The target is [ribosomal protein bS18]-alanine N-acetyltransferase from Eubacteriales.

Target sequence: MIYRRMTTDDIDGVYEVELSAFEDPWSYSALRGELKNKLSRYIVAEDDDGRIVGYVGAWYILDEAHITNVAVHKEFRGKKIGNGLIEALIAMCDKDKIASITLEVRAGNFVAQGLYKKYGFLAGGVRKEYYSNNREDAIIMWKQLREVF

Starting minibinder: MTEHEERVVAMILKVLIRLDAAGLLGDPEVLEANYQDVMRQYGVTREEFDALLPIAEDLFVKHEAIPRGRRSASQ

None of these binders has been made or assayed; all structures and binding effects are computed predictions.

## Round 1: P67V and A73P

With P67V and A73P, affinity for the target will probably increase. At the end of binder helix 3, P67 rests on target W26, whereas V67 meets target T68, E104 and Y130. In the binder's tail, A73 only grazes the target and P73 makes no lasting contact. Valine's packing or proline's stiffness could explain the gain, and both carry forward into the working design.

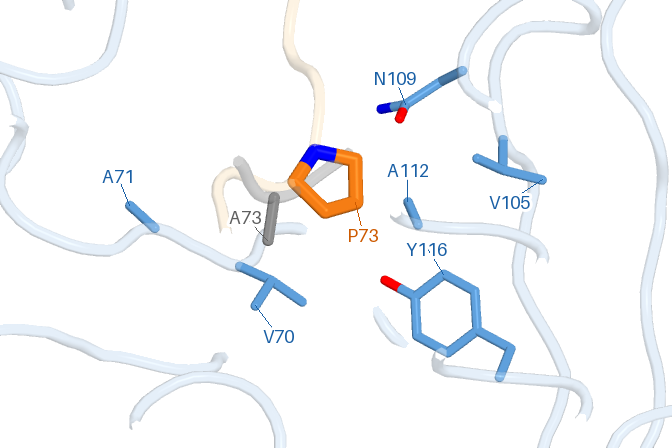
A73P near target V70, A71, N109 and Y116, with the old side chain gray, the new one orange and target residues blue. These views use one predicted model apiece and draw its polar contacts as dashes; some don't hold up in repeat predictions, and the text doesn't count them.

## Round 2: E64A and R70M

Together, E64A and R70M weaken predicted binding. Alanine cannot keep binder E64's hydrogen bond to target Y130. Binder position 70 leaves target N133 for Y131 and hydrogen-bonds through its backbone to target R106, while binder V67 loses target E104. Either mutation could be responsible, and neither is kept.

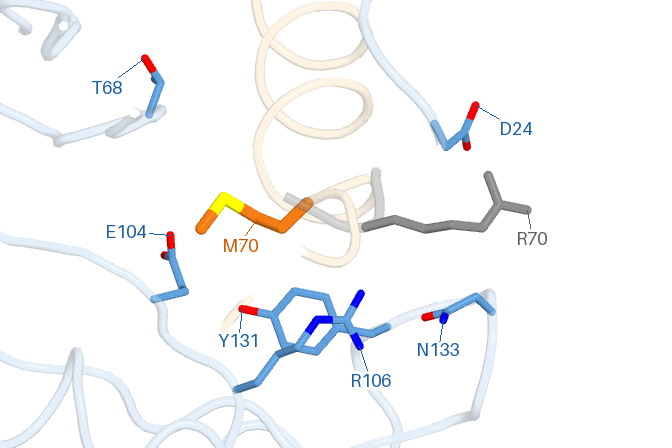
R70M with target R106, Y131 and N133.

## Round 3: S74Y

The binder bearing S74Y is expected to engage the target more tightly than the working design does. Serine hardly reaches the surface, but tyrosine lies against target V70, V72, G82 and L115, and its backbone hydrogen-bonds to target Y116. The tail also rearranges, with binder R70 taking over target E18 and F22 from binder R71. Seating a large ring in this mostly nonpolar site plausibly anchors the tail. S74Y joins the working design.

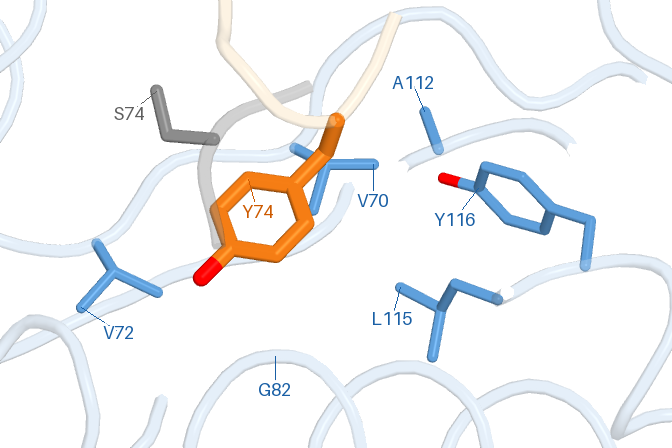
S74Y among target V70, V72, G82, L115 and Y116, with the old binder overlaid on the new pose.

## Round 4: R70H

The computed effect of R70H on binding is unfavorable. Arginine forms a salt bridge with target E18, leans on F22 and hydrogen-bonds to N69, while its backbone bonds to target R106. Histidine merely touches target N69, and is probably too short and too weakly charged to replace that network. Binder R70 stays.

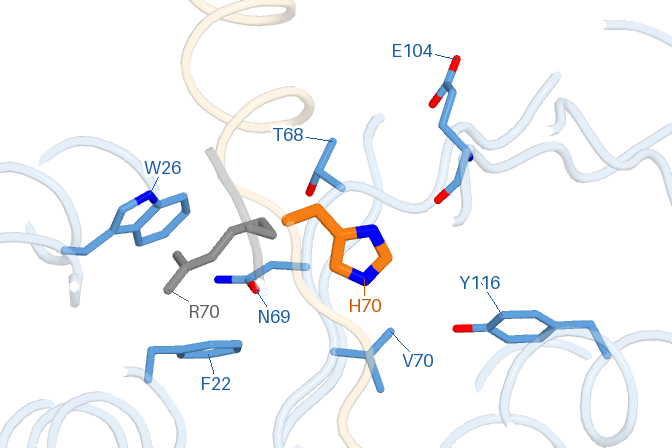
R70H beside target F22, N69 and V70.

## Round 5: R70F and S72M

With R70F and S72M applied, binding is predicted to be reduced. Phenylalanine trades arginine's polar bonds for packing against target N69, V70 and E104. Methionine gives up serine's contact with target F22 and its hydrogen bond to the target V70 backbone. Binder R71 picks up target E18 and F22, apparently without making up the loss. The pair is dropped.

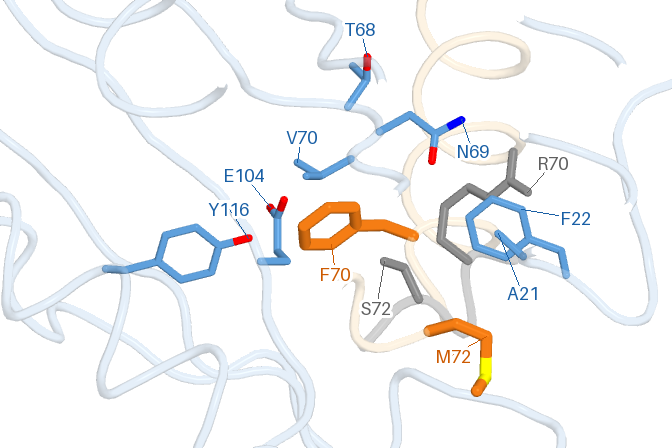
R70F and S72M near target F22, N69, V70 and E104.

## Round 6: E6G

After E6G, predicted affinity stays about where it was. Glycine removes the salt bridge from binder helix 1 to target K38, which suggests that this ion pair contributes little. The working design keeps E6.

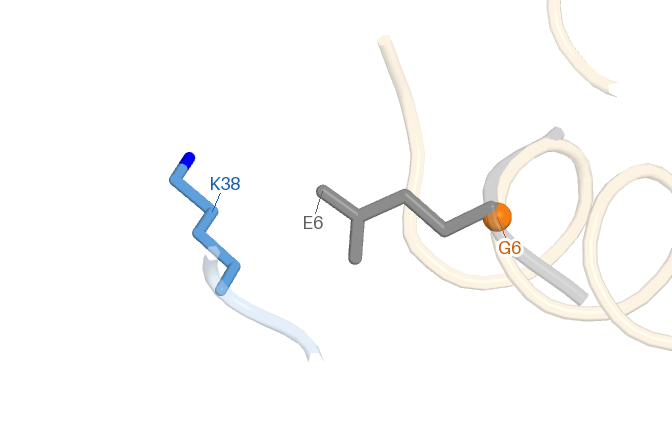
E6G opposite target K38.

## Round 7: R68M and Q75D

R68M with Q75D weakens modelled binding. Methionine still touches target Y130 and removes a positive charge near target R127, but hydrogen bonds to the backbones of target Y130 and S132 disappear. At the binder's terminus, aspartate loses glutamine's hydrogen bonds to target T68 and R106. These combined losses may outweigh any relief of repulsion, and neither mutation is retained.

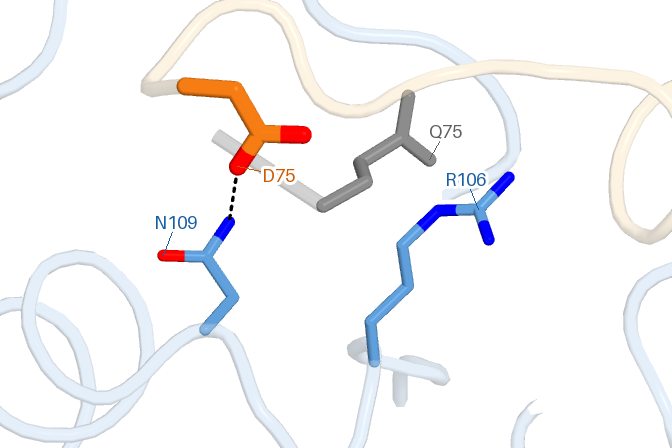
Q75D near target R106 and N109, with the old binder overlaid on the new pose.

## Round 8: L59F

The L59F binder is predicted to hold the target about as tightly as the working design does. Both side chains reach from helix 3 to target L39 and W59, so leucine seems to cover this hydrophobic patch adequately. It remains in place.

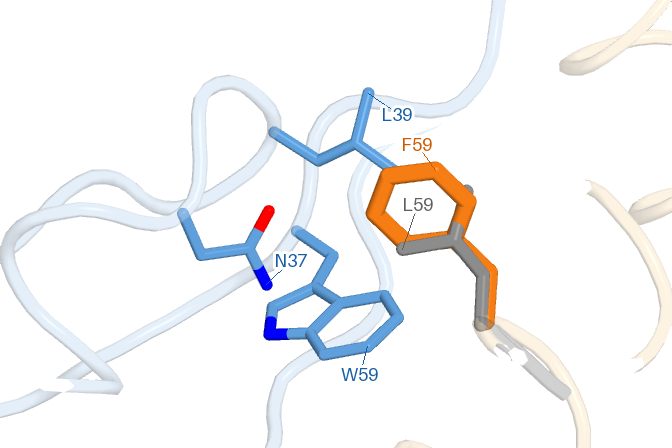
L59F against target N37, L39 and W59.

## Round 9: E6D

For E6D, the computed effect on binding is essentially null. The shorter acid preserves the salt bridge to target K38. As with glycine, the position appears tolerant, and the working design is unchanged.

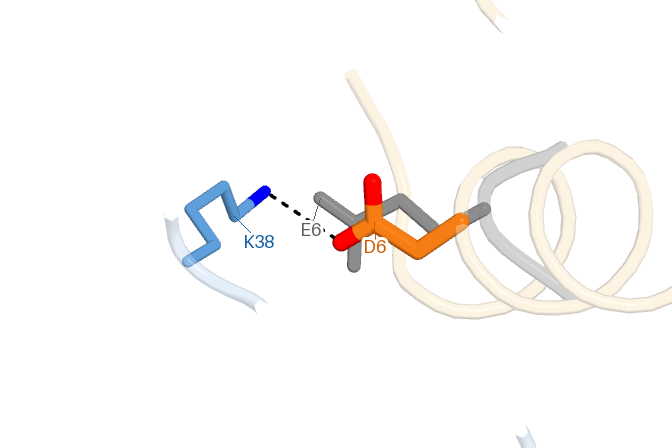
E6D opposite target K38.

## Round 10: K62D

With K62D applied, binding is expected to be maintained. Lysine on helix 3 only brushes target W59, while aspartate settles against it. Reversing the charge makes little difference, suggesting a peripheral position. Binder K62 is retained.

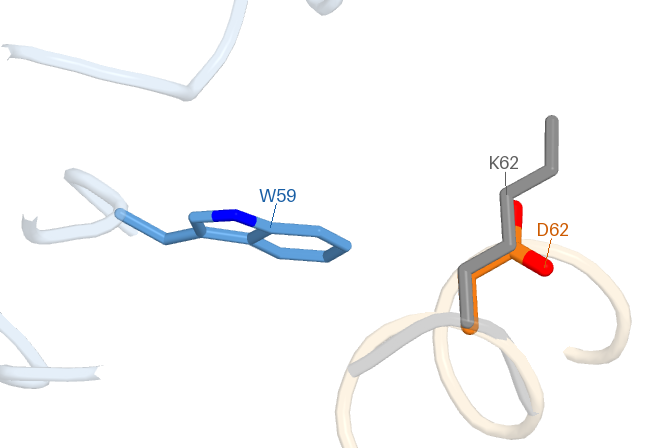
K62D beside target W59.

## Round 11: Y74L

With Y74L, affinity is predicted to decrease. Leucine contacts target V70, I86, L115 and Y116, but lacks tyrosine's contacts with target V72 and G82 and the backbone hydrogen bond to target Y116. Binder P73 and Q75 also lose hydrogen bonds, to target N109 and T68 respectively. Hydrophobicity alone seems insufficient; tyrosine's shape may position the surrounding backbone. Binder Y74 stays.

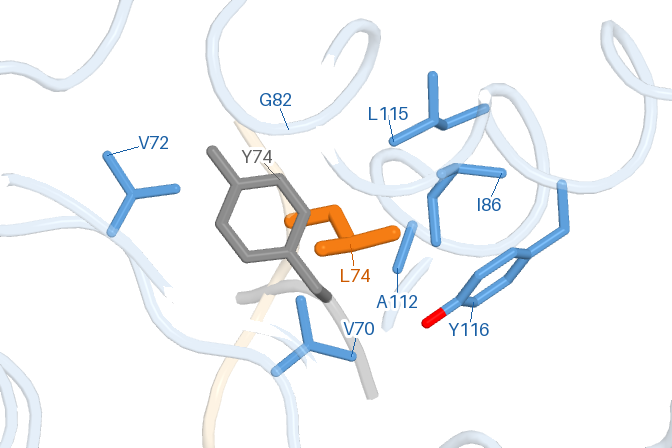
Y74L among target V70, V72, I86, L115 and Y116.

## Round 12: S72G

S72G has no appreciable effect on predicted binding. Glycine gives up serine's contacts with target F22 and V70, while binder Q75 shifts its hydrogen bonds from target T68 and R106 to V70 and N109. That rearrangement may compensate, or serine may simply matter little. The mutation is not adopted.

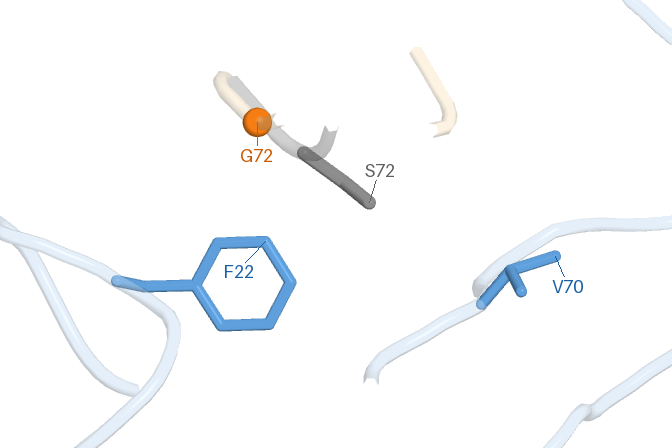
S72G beside target F22 and V70.

## Round 13: H63A and V67I

The binder bearing H63A and V67I is modelled as engaging the target less tightly than the working design does. Binder position 63 still touches target W59, and position 67 still meets target T68, E104 and Y130. These unchanged partners do not explain the decline or show which mutation causes it. Both are discarded.

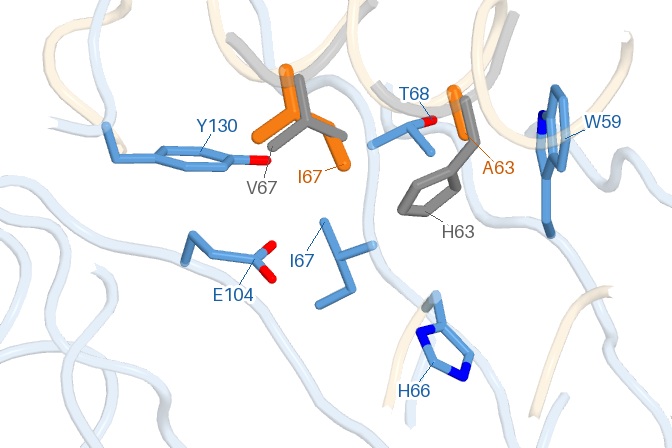
H63A and V67I with target W59, T68, E104 and Y130.

## Round 14: R7K and K62A

The predicted effect of R7K with K62A is roughly neutral. Before and after, binder position 7 only skims target L62, and position 62 only skims target W59. Both seem to lie at the rim of the interface, and neither mutation carries forward.

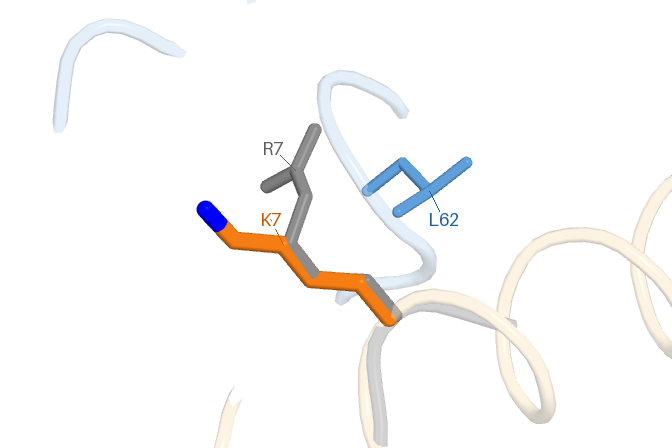
R7K near target L62.

## Round 15: S72N

With S72N in place, computed binding is about the same. Asparagine keeps the contact with target F22 but loses the hydrogen bond to the target V70 backbone. Taken with S72G, this suggests that the bond is dispensable. The working design keeps serine.

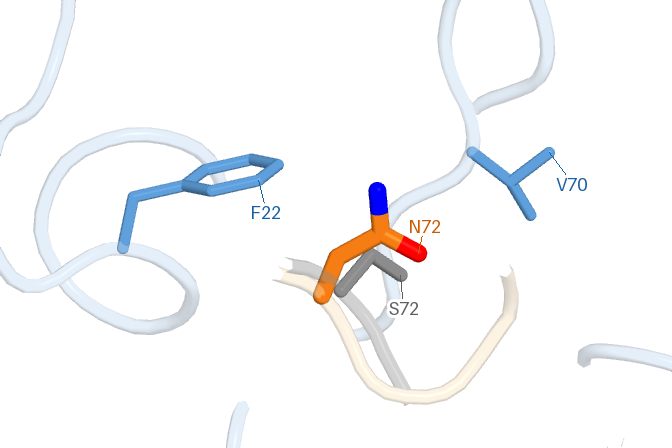
S72N beside target F22 and V70.

## Round 16: R71K and Y74S

Given R71K and Y74S, affinity is expected to fall. Lysine touches target E23 and N133 but loses arginine's salt bridge to E23. Serine replaces tyrosine's broad packing with a hydrogen bond to the target V72 backbone, and binder Q75 loses its bonds to target T68 and R106. The result fits round 3, where serine is also the poorer residue, though R71K's share is unknown. Neither is kept.

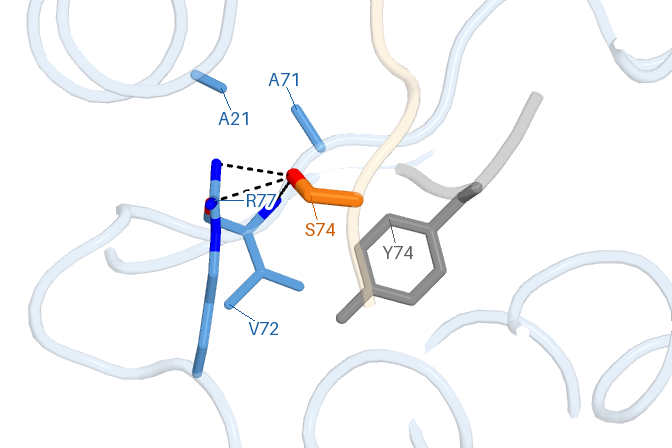
Y74S near target A21, A71, V72 and R77, with the old binder overlaid on the new pose.

## Round 17: L13Y

L13Y greatly weakens predicted binding. Both residues reach from helix 1 to target W59 and I61, but with tyrosine, binder I17 loses target H66 and binder R70 loses its hydrogen bond to target N69. The larger, more polar ring may crowd a snug site and displace the binder, although the contacts alone do not account for so large a drop. Leucine stays.

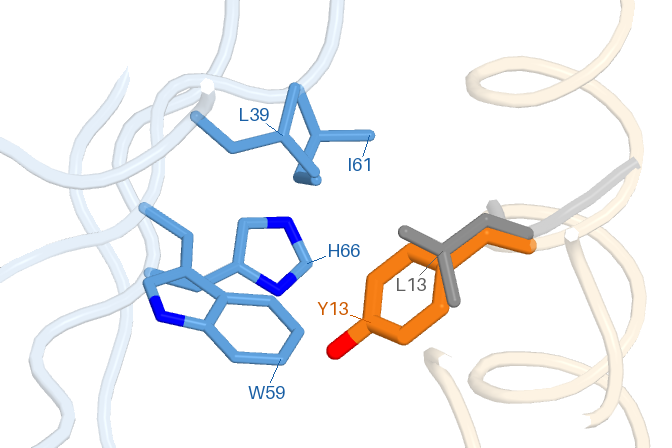
L13Y among target L39, W59, I61 and H66.

## The final design and the target's preferences

The best design carries P67V, A73P and S74Y. It is predicted to bind far better than the starting design, with a confidently modelled interface.

Final sequence: MTEHEERVVAMILKVLIRLDAAGLLGDPEVLEANYQDVMRQYGVTREEFDALLPIAEDLFVKHEAIVRGRRSPYQ

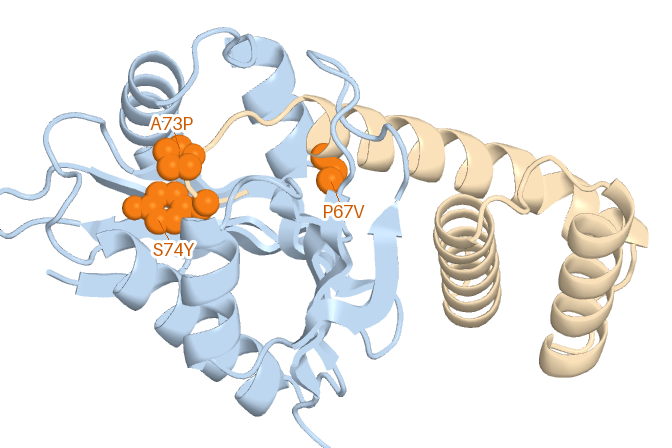
The final complex, with the target pale blue, the binder pale orange and side chains that differ from the start as orange spheres.

The predictions favor helices that cover the target surface around W59 using binder L13, L59, H63 and I66, with V67 against target T68 and Y130. Position 13 prefers leucine to tyrosine, while 59 accepts leucine or phenylalanine. Salt bridges from binder K14 and R18 to target E64, and from binder D20 and E64 to target R127, flank this patch, though their individual worth is untested.

In the tail, the predictions favor tyrosine at 74, filling the site around target V70 and L115, and a long, positive arginine at 70, reaching target E18. Binder positions 6, 7 and 62 tolerate the substitutions tried, and 72 accepts glycine or asparagine. The changes to avoid are added bulk at 13, smaller residues at 74, replacement of arginine at 70 and, more tentatively, combinations that strip hydrogen bonds from binder E64, R68 or Q75.